Scientist: The target is the MxaD protein from Haloactinopolyspora alba: MPHAEATATIATDADTLWRVAGDFGSVGAWHPWLTSTSTDGAEPGARRTAIAADGSQQIEQLVHIDPANRYYRYTMESTPLPVADYVAEFRIDPIDGSSCVIRWTADFRATSGQEADAVDTVQSFLAAGVEELRQRHA

The starting binder is a nanobody, numbered sequentially rather than by an antibody scheme: QVQLVESGGGLVQAGGSLRLSCVVSGSIFDYGIIGWYRQAPGKQRELVAAIRPSGRTEYVDSVKGRFTISKDNAKKTVYLQMNSLKPEDTADYFCNLKSVLREGVEVWGQGTQVTVSS

Backbone model:
């Protein structure tokens, strides 16, 4: 089962980062590949629609959120990417009062014969988001 | 609308160097596979080099060791450094962008001519 993961130490406390990045509906406000996000809620079962500048659209469904431990999990409902059975987790763990670690992971199956390219694309998406958050708090 | 603006083509003697540039409008640069294709008279257009958002590159065998593709994210520009040029490198060179997010989203530049004289 293909796995992609991006991680970084962020120079802000976990609660501050969670208020920005832990909002399921707000990923389009910070992720550099996205131009917008909309959502129909903040509880499990809610969907978000993430849109990139080329008009590509991904619809993702929140399956679990734990604000006390600062993580959420979601699945892909609709995507132009050649992936299926996509499950992702976005997690922020505290290090100390001024830093935290972000870990964004995805597990999926490639639906085309180009598994390495699918993994590279998902990896790049996760990495771009994590690096943007690192830079904003550097 | 996404645009690709090429520059850097010209006439050069064999053994010489040129650097092609491709400026990409908009944030599609961040998630595009950006590459150079070339087409010589009477031949099919072929991939020369490409670079993915991850930085992973690929090259056609005939240019490995001589050409280098790179990008400058701040300038939204992709470069093709062409060294040790040969007459068989003579072609129209086209910048191309394919979205990694949406199959079928592809943009071409208008091309720039490279002529390598013997």
């Amino acid at each position: 089962m293909p796995h992609a993961e991006a991680t970084a130490t962020i120079a802000t406390d976990a609660d501050t980062l969670w208020r920005v990045a832990g909002d399921f509906g707000s990923v389009g406000a910070w992720h550099p590949w996205l131009t917008s996000t909309s959502t129909d809620g903040a509880e499990p079962g809610a969907r978000r629609t993430a849109i990139a500048a080329d008009g590509s659209q991904q619809i993702e469904q929140l399956v679990h959120i734990d604000p006390a431990n600062r993580y959420y999990r979601y699945t892909m409902e609709s995507t132009p990417l050649p992936v299926a059975d996509y499950v992702a987790e976005f997690r922020i763990d505290p290090i100390d009062g001024s830093s935290c670690v972000i870990r964004w992971t995805a597990d999926f199956r490639a639906t085309s014969g180009q598994e390495a390219d699918a993994v590279d694309t998902v990896q790049s998406f996760l990495a771009a988001g994590v690096e943007e958050l690192r830079q904003r708090h550097a | 609308q996404v645009q690709l603006v090429e520059s850097g083509g010209g006439l050069v003697q064999a053994g010489g160097s040129l650097r092609l540039s491709c400026v990409v409008s908009g944030s599609i640069f961040d998630y595009g596979i950006i590459g150079w294709y070339r087409q010589a008279p009477g031949k099919q257009r072929e991939l020369v080099a490409a670079i993915r958002p991850s930085g992973r590159t690929e090259y056609v065998d005939s240019v490995k060791g001589r050409f280098t593709i790179s990008k400058d994210n701040a300038k939204k520009t992709v470069y093709l450094q062409m060294n040790s040029l040969k007459p068989e490198d003579t072609a129209d060179y086209f910048c191309n962008l394919k979205s990694v997010l949406r199959e079928g989203v592809e943009v071409w530049g208008q091309g720039t001519q490279v002529t390598v004289s013997s």

Where do they meet?

Colleague: Binder CDR1 and CDR3 gather around target W33 and the stretch from A52 to S56, while CDR2 faces a target helix bearing D117, D120, T121 and S124. All structures and binding outcomes here are computed predictions, not measurements.

Scientist: The first trial makes I28→Q and V100→Y in the binder. I28 grazes target D54, and V100 rests on target W33 and T121. Does this disrupt association?

Colleague: Yes, predicted association is severely disrupted, and no reliable pose emerges. Tyrosine may be too bulky for valine's place, though either substitution could be responsible.

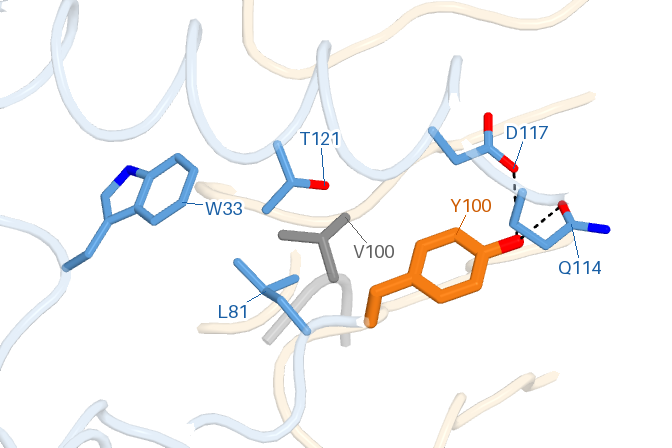
V100→Y near target W33 and T121, with the old side chain gray, the new one orange and target residues blue. These views use one predicted model apiece and draw its polar contacts as dashes; some don't hold up in repeat predictions, and the text doesn't count them.

Scientist: Binder R56 forms a salt bridge with target D117, while R102 hydrogen-bonds to target D54's backbone and lies against target S56. How do R56→Y and R102→K affect recognition?

Colleague: Predicted recognition suffers greatly, leaving no dependable pose. Tyrosine cannot keep the salt bridge, and lysine lacks arginine's broad hydrogen-bonding head; either might matter.

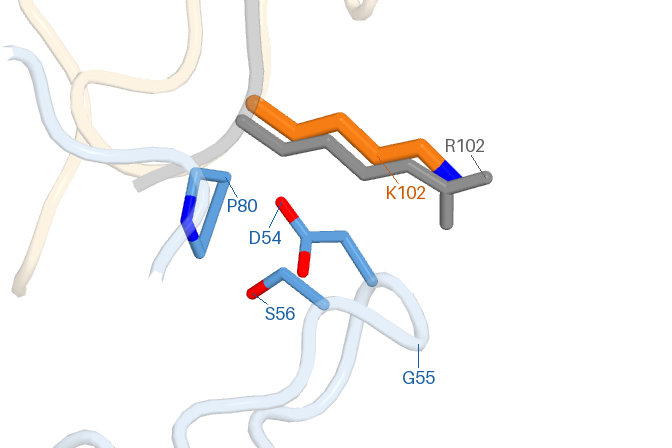
R102→K beside target D54 and S56.

Scientist: Binder S27 skims target P32 and A53, and P53 skims target W33 and S124. Is S27→T with P53→G a downgrade from the running best?

Colleague: Yes, a large predicted downgrade, with no convincing placement. Such faint contacts do not explain it, although glycine may loosen a loop that proline holds in shape.

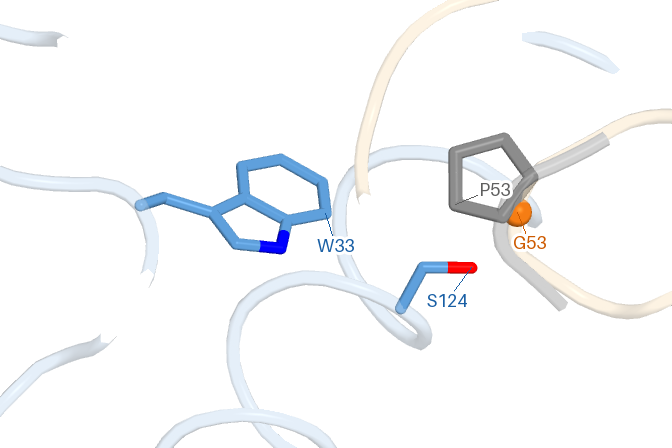
P53→G near target W33 and S124.

Scientist: Binder L101 leans on target W33, and R102 holds target D54 and S56. What do L101→V and R102→Y do to binding?

Colleague: They sharply weaken predicted binding, and the pose becomes uncertain. A shorter side chain beside a new aromatic ring may spoil the fit of CDR3.

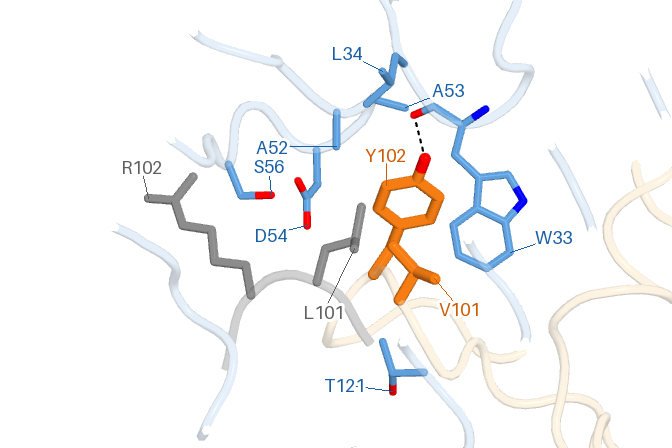
L101→V and R102→Y near target W33, D54 and S56.

Scientist: Binder P53 brushes target W33 and S124, while V100 sits against target W33 and T121. Is P53→I with V100→S an upgrade or a downgrade?

Colleague: A predicted downgrade. I53 settles against target S124, but S100 keeps only target T121. Binder R52 also loses its packing and backbone hydrogen bond with target D117 and its salt bridge to D120. Less cover for the tryptophan and a looser hold on the helix could both contribute.

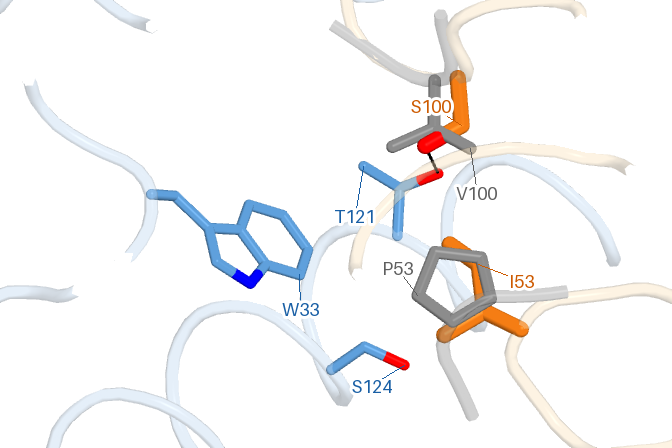
V100→S and P53→I near target W33, T121 and S124.

Scientist: Binder Y31 contacts target W33, A52 and D54 and hydrogen-bonds to the backbone of A53 and D54. Binder R102 engages target D54 and S56. Do Y31→F and R102→S disrupt association?

Colleague: No, predicted association is promoted, and this becomes the running best. F31 lies against target W33, A53 and D54 without those hydrogen bonds. S102 hardly reaches the target, and binder S54 loses a backbone hydrogen bond to target S124. Position 31 may prefer a nonpolar side chain, but the pair does not isolate that.

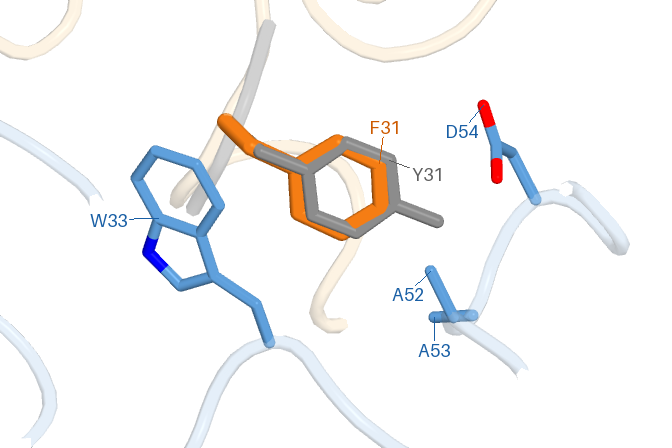
Y31→F among target W33, A52, A53 and D54.

Scientist: In that design, binder D30 only grazes target P32 and W33, as S102 does target D54 and S56. Could you help me understand how D30→L and S102→R affect recognition?

Colleague: Predicted recognition improves, and both carry forward. L30 rests on target P32, R102 regains its contacts with target D54 and S56, and binder F31 adds target A52. Leucine plausibly suits the nonpolar proline ring, though the restored arginine may share the credit.

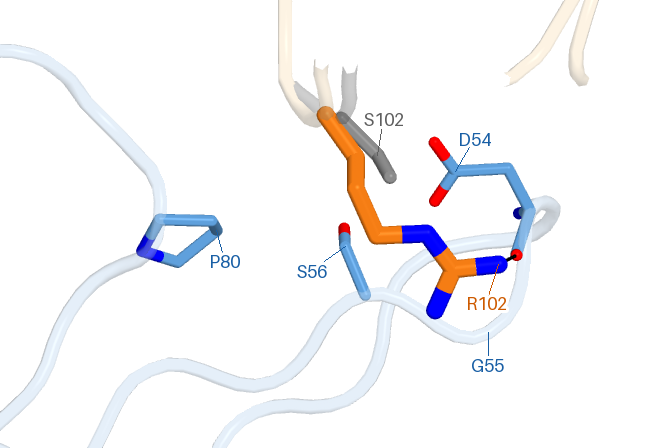
S102→R beside target D54 and S56.

Scientist: Binder L30 now meets target P32, and S99 hydrogen-bonds to target D54. Should L30→I with S99→F be considered a downgrade?

Colleague: Yes, a steep one in the prediction, with no trustworthy pose. Phenylalanine cannot replace serine's hydrogen bond and may crowd the aspartate; isoleucine's share is unknown.

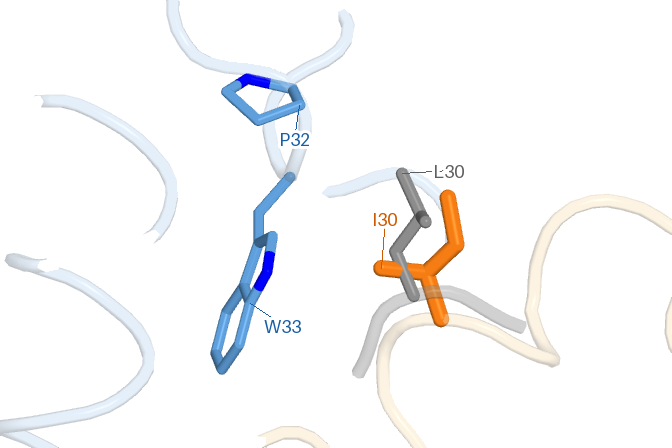
L30→I near target P32 and W33.

Scientist: Binder R56 pairs with target D117, and L101 touches target W33. What do R56→I and L101→F do to binding?

Colleague: Nothing notable; predicted binding holds steady and the running best stays. F101 spreads across target W33, A52, S56, P80 and L81, while I56 only brushes target D120. Binder R102 trades target D54 and S56 for a backbone hydrogen bond with P80, and binder V105 picks up D54. The broader packing may offset the loss of salt bridges from binder R52 and R56 to target D117.

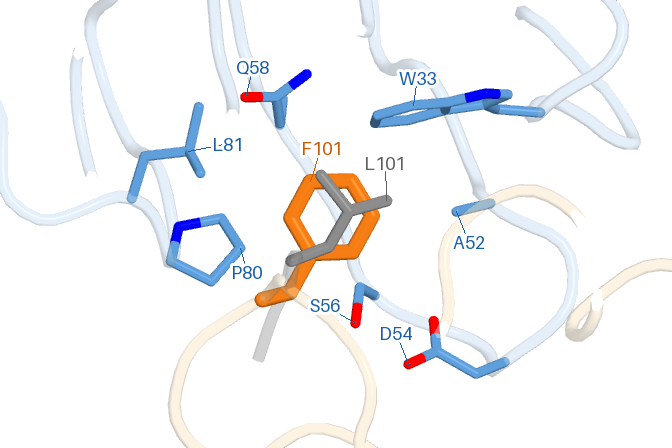
L101→F among target W33, A52, S56, P80 and L81.

Scientist: Binder R102 bonds to target D54's backbone and leans on target S56. Is R102→N alone an upgrade or a downgrade?

Colleague: Neither; it is a predicted sideways move and is not kept. N102 rests on target P80 instead, suggesting that arginine's contacts are replaceable in this design.

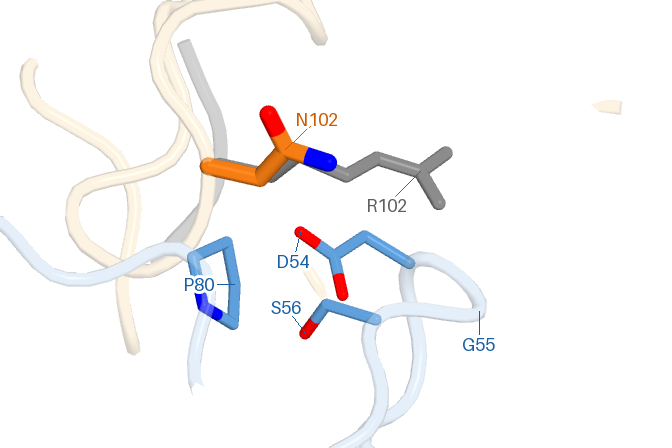
R102→N near target D54, S56 and P80.

Scientist: Binder F31 covers target W33, A52, A53 and D54, and L101 also meets W33. Do F31→Y and L101→I disrupt association?

Colleague: Yes, predicted association is badly disrupted. Y31 recovers its hydrogen bonds to the target backbone but loses A52, I101 keeps target W33, and binder I28 slips off target D54. Burying a hydroxyl may cost more than its bonds repay, or isoleucine's branching near the backbone may strain CDR3.

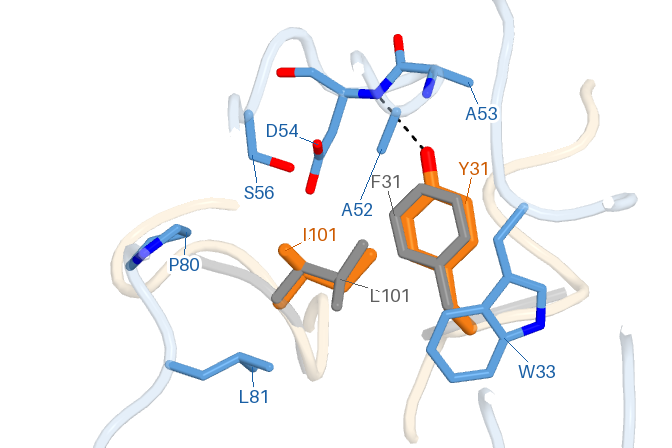
F31→Y and L101→I near target W33, A52, A53 and D54.

Scientist: Binder S27 lies at the fringe of target P32 and A53. What is the effect of S27→F on recognition?

Colleague: Predicted recognition suffers heavily. F27 remains at the fringe, binder F31 loses target A52, and binder R52 loses packing on target D117 and its bridge to D120. The ring seems to shift the binder while gaining nothing itself.

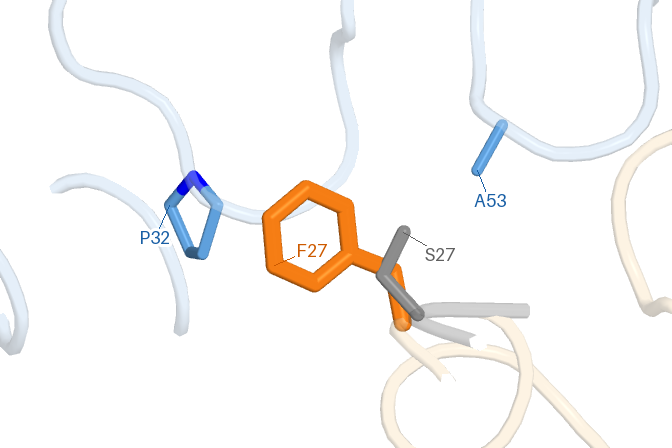
S27→F near target P32 and A53.

Scientist: Binder L30 sits on target P32, and F31 spans target W33 and A52 through D54. Would L30→D with F31→P count as a downgrade?

Colleague: Yes, a large predicted one. Both new residues meet target W33, abandoning their other partners. Binder P53 and S99 gain packing, but R52 stops packing against target D117. Proline may distort CDR1, and aspartate removes leucine's nonpolar surface.

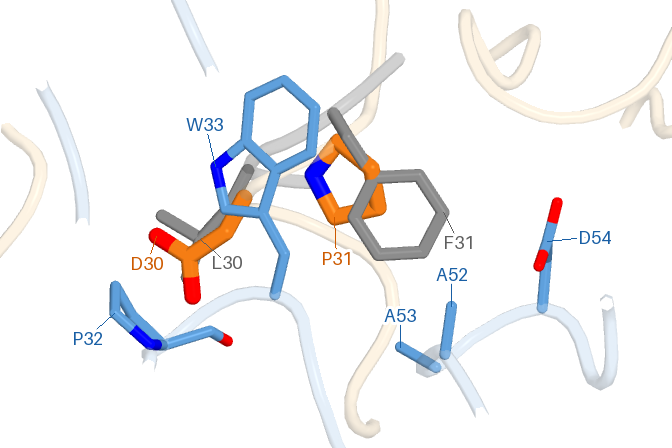
F31→P and L30→D near target P32, W33 and D54.

Scientist: With binder F31 still against target W33 and A52 through D54, what does F31→V do to binding?

Colleague: It strengthens predicted binding and becomes the running best. V31 keeps target W33, A53 and D54. Binder P53 now packs against target W33, and binder S99 and L101 against target D54. This substitution alone earns the gain, probably because a compact nonpolar side chain lets the other loops close in.

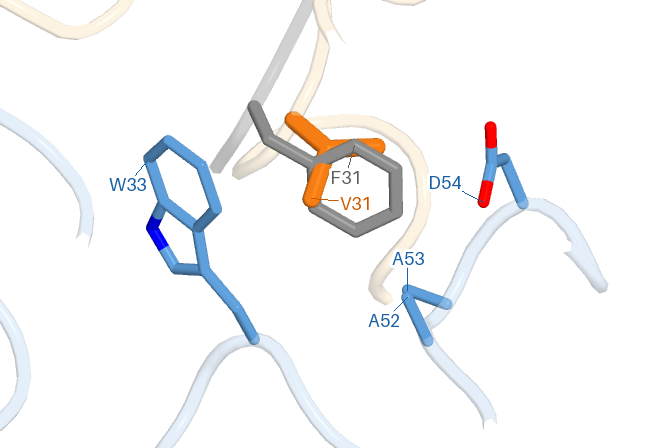
F31→V among target W33, A52, A53 and D54.

Scientist: Binder L30 contacts target P32, and L101 contacts target W33 and D54. Is L30→R with L101→K an upgrade or a downgrade?

Colleague: A severe predicted downgrade. R30 keeps target P32 and adds a backbone hydrogen bond to W33; K101 touches target W33, A52 and L81 and hydrogen-bonds to Q58. However, binder V31 loses target A53, and R102 loses its salt bridge to target D54 and contact with P80. Placing charges against nonpolar surfaces may outweigh the new bonds.

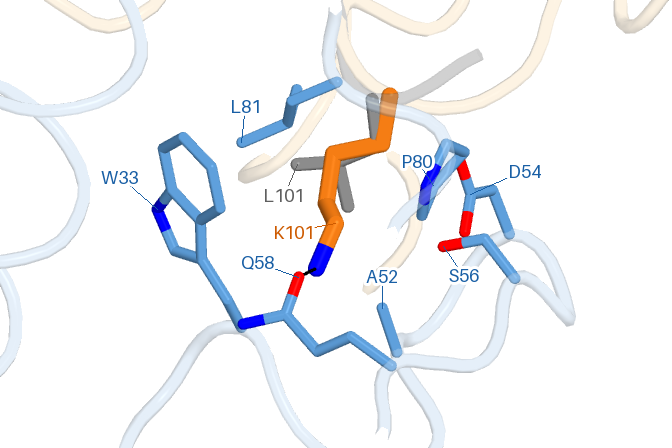
L101→K among target W33, A52, Q58 and L81.

Scientist: Binder S54 hydrogen-bonds to target D120, while R102 bonds with target D54 and rests on S56 and P80. Do S54→T and R102→T disrupt association?

Colleague: Yes, predicted association is disrupted. T102 hydrogen-bonds to target D54 and S56, but T54 scarcely reaches the helix. Although binder R56 gains a bridge to target D120, R52 loses packing on target D117 and its bond to T121, and binder V31 leaves target D54. A disturbed CDR2 network may be part of the cost.

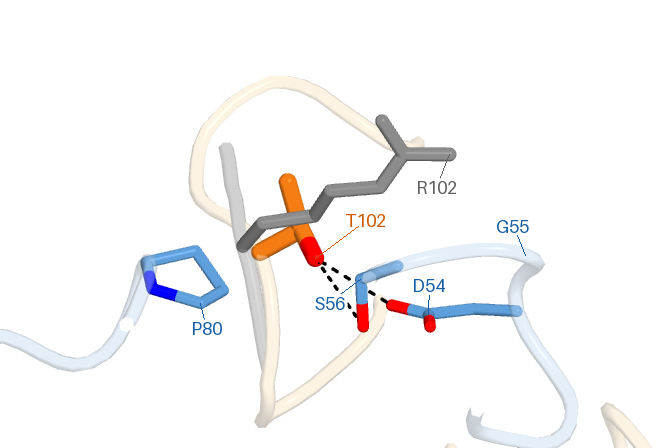
R102→T beside target D54 and S56.

Scientist: Binder V31 meets target W33, A53 and D54, and R102 meets target D54, S56 and P80. How does recognition respond to V31→P and R102→N?

Colleague: Predicted recognition suffers greatly. P31 retains only target W33, and N102 just grazes target D54. CDR1 rearranges, making new contacts but pulling binder L30 off target P32. Proline is the likelier culprit, since asparagine is tolerated alone, albeit in an earlier design.

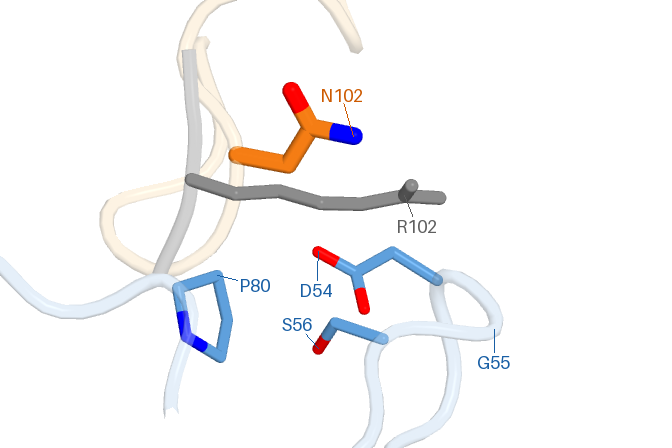
R102→N near target D54, S56 and P80.

Scientist: Binder P53 rests on target W33, and S99 packs against and hydrogen-bonds to target D54. Is P53→Q with S99→T a downgrade from the running best?

Colleague: Yes, a large predicted downgrade, without a credible pose. Losing proline's rigidity or adding a methyl group beside the aspartate could each upset a close fit.

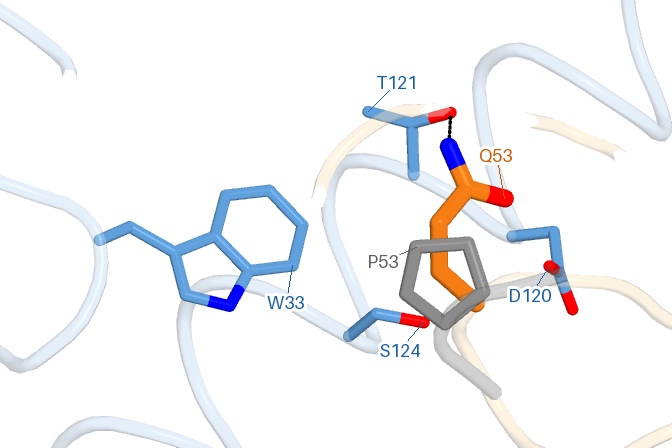
P53→Q near target W33, D120, T121 and S124.

Scientist: Which design is best overall?

Colleague: The one carrying D30→L and Y31→V relative to the start: QVQLVESGGGLVQAGGSLRLSCVVSGSIFLVGIIGWYRQAPGKQRELVAAIRPSGRTEYVDSVKGRFTISKDNAKKTVYLQMNSLKPEDTADYFCNLKSVLREGVEVWGQGTQVTVSS

Its predicted binding is far better than the starting design's, and its interface is modelled with confidence.

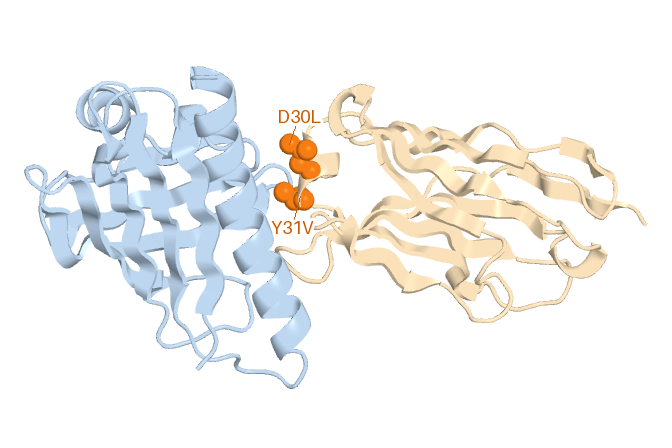
The final complex, with the target pale blue, the binder pale orange and side chains that differ from the start as orange spheres.

Scientist: What does this target want from a binder?

Colleague: The predictions favor compact nonpolar packing around target P32, W33 and A53, supplied by binder I28, L30, V31, P53, V100 and L101. The clearest evidence is at position 31, where valine outperforms phenylalanine. They also favor polar partners for the target's aspartates: binder R52, S54 and R56 facing D117 and D120, and a small hydrogen-bond donor, binder S99, facing D54. Arginine suits binder position 102, though asparagine can stand in.

They disfavor a bulky ring at binder position 27. More tentatively, because the substitutions come in pairs, they argue against proline at 31, charges at 30 and 101, valine or isoleucine at 101, and replacing P53, S99 or V100.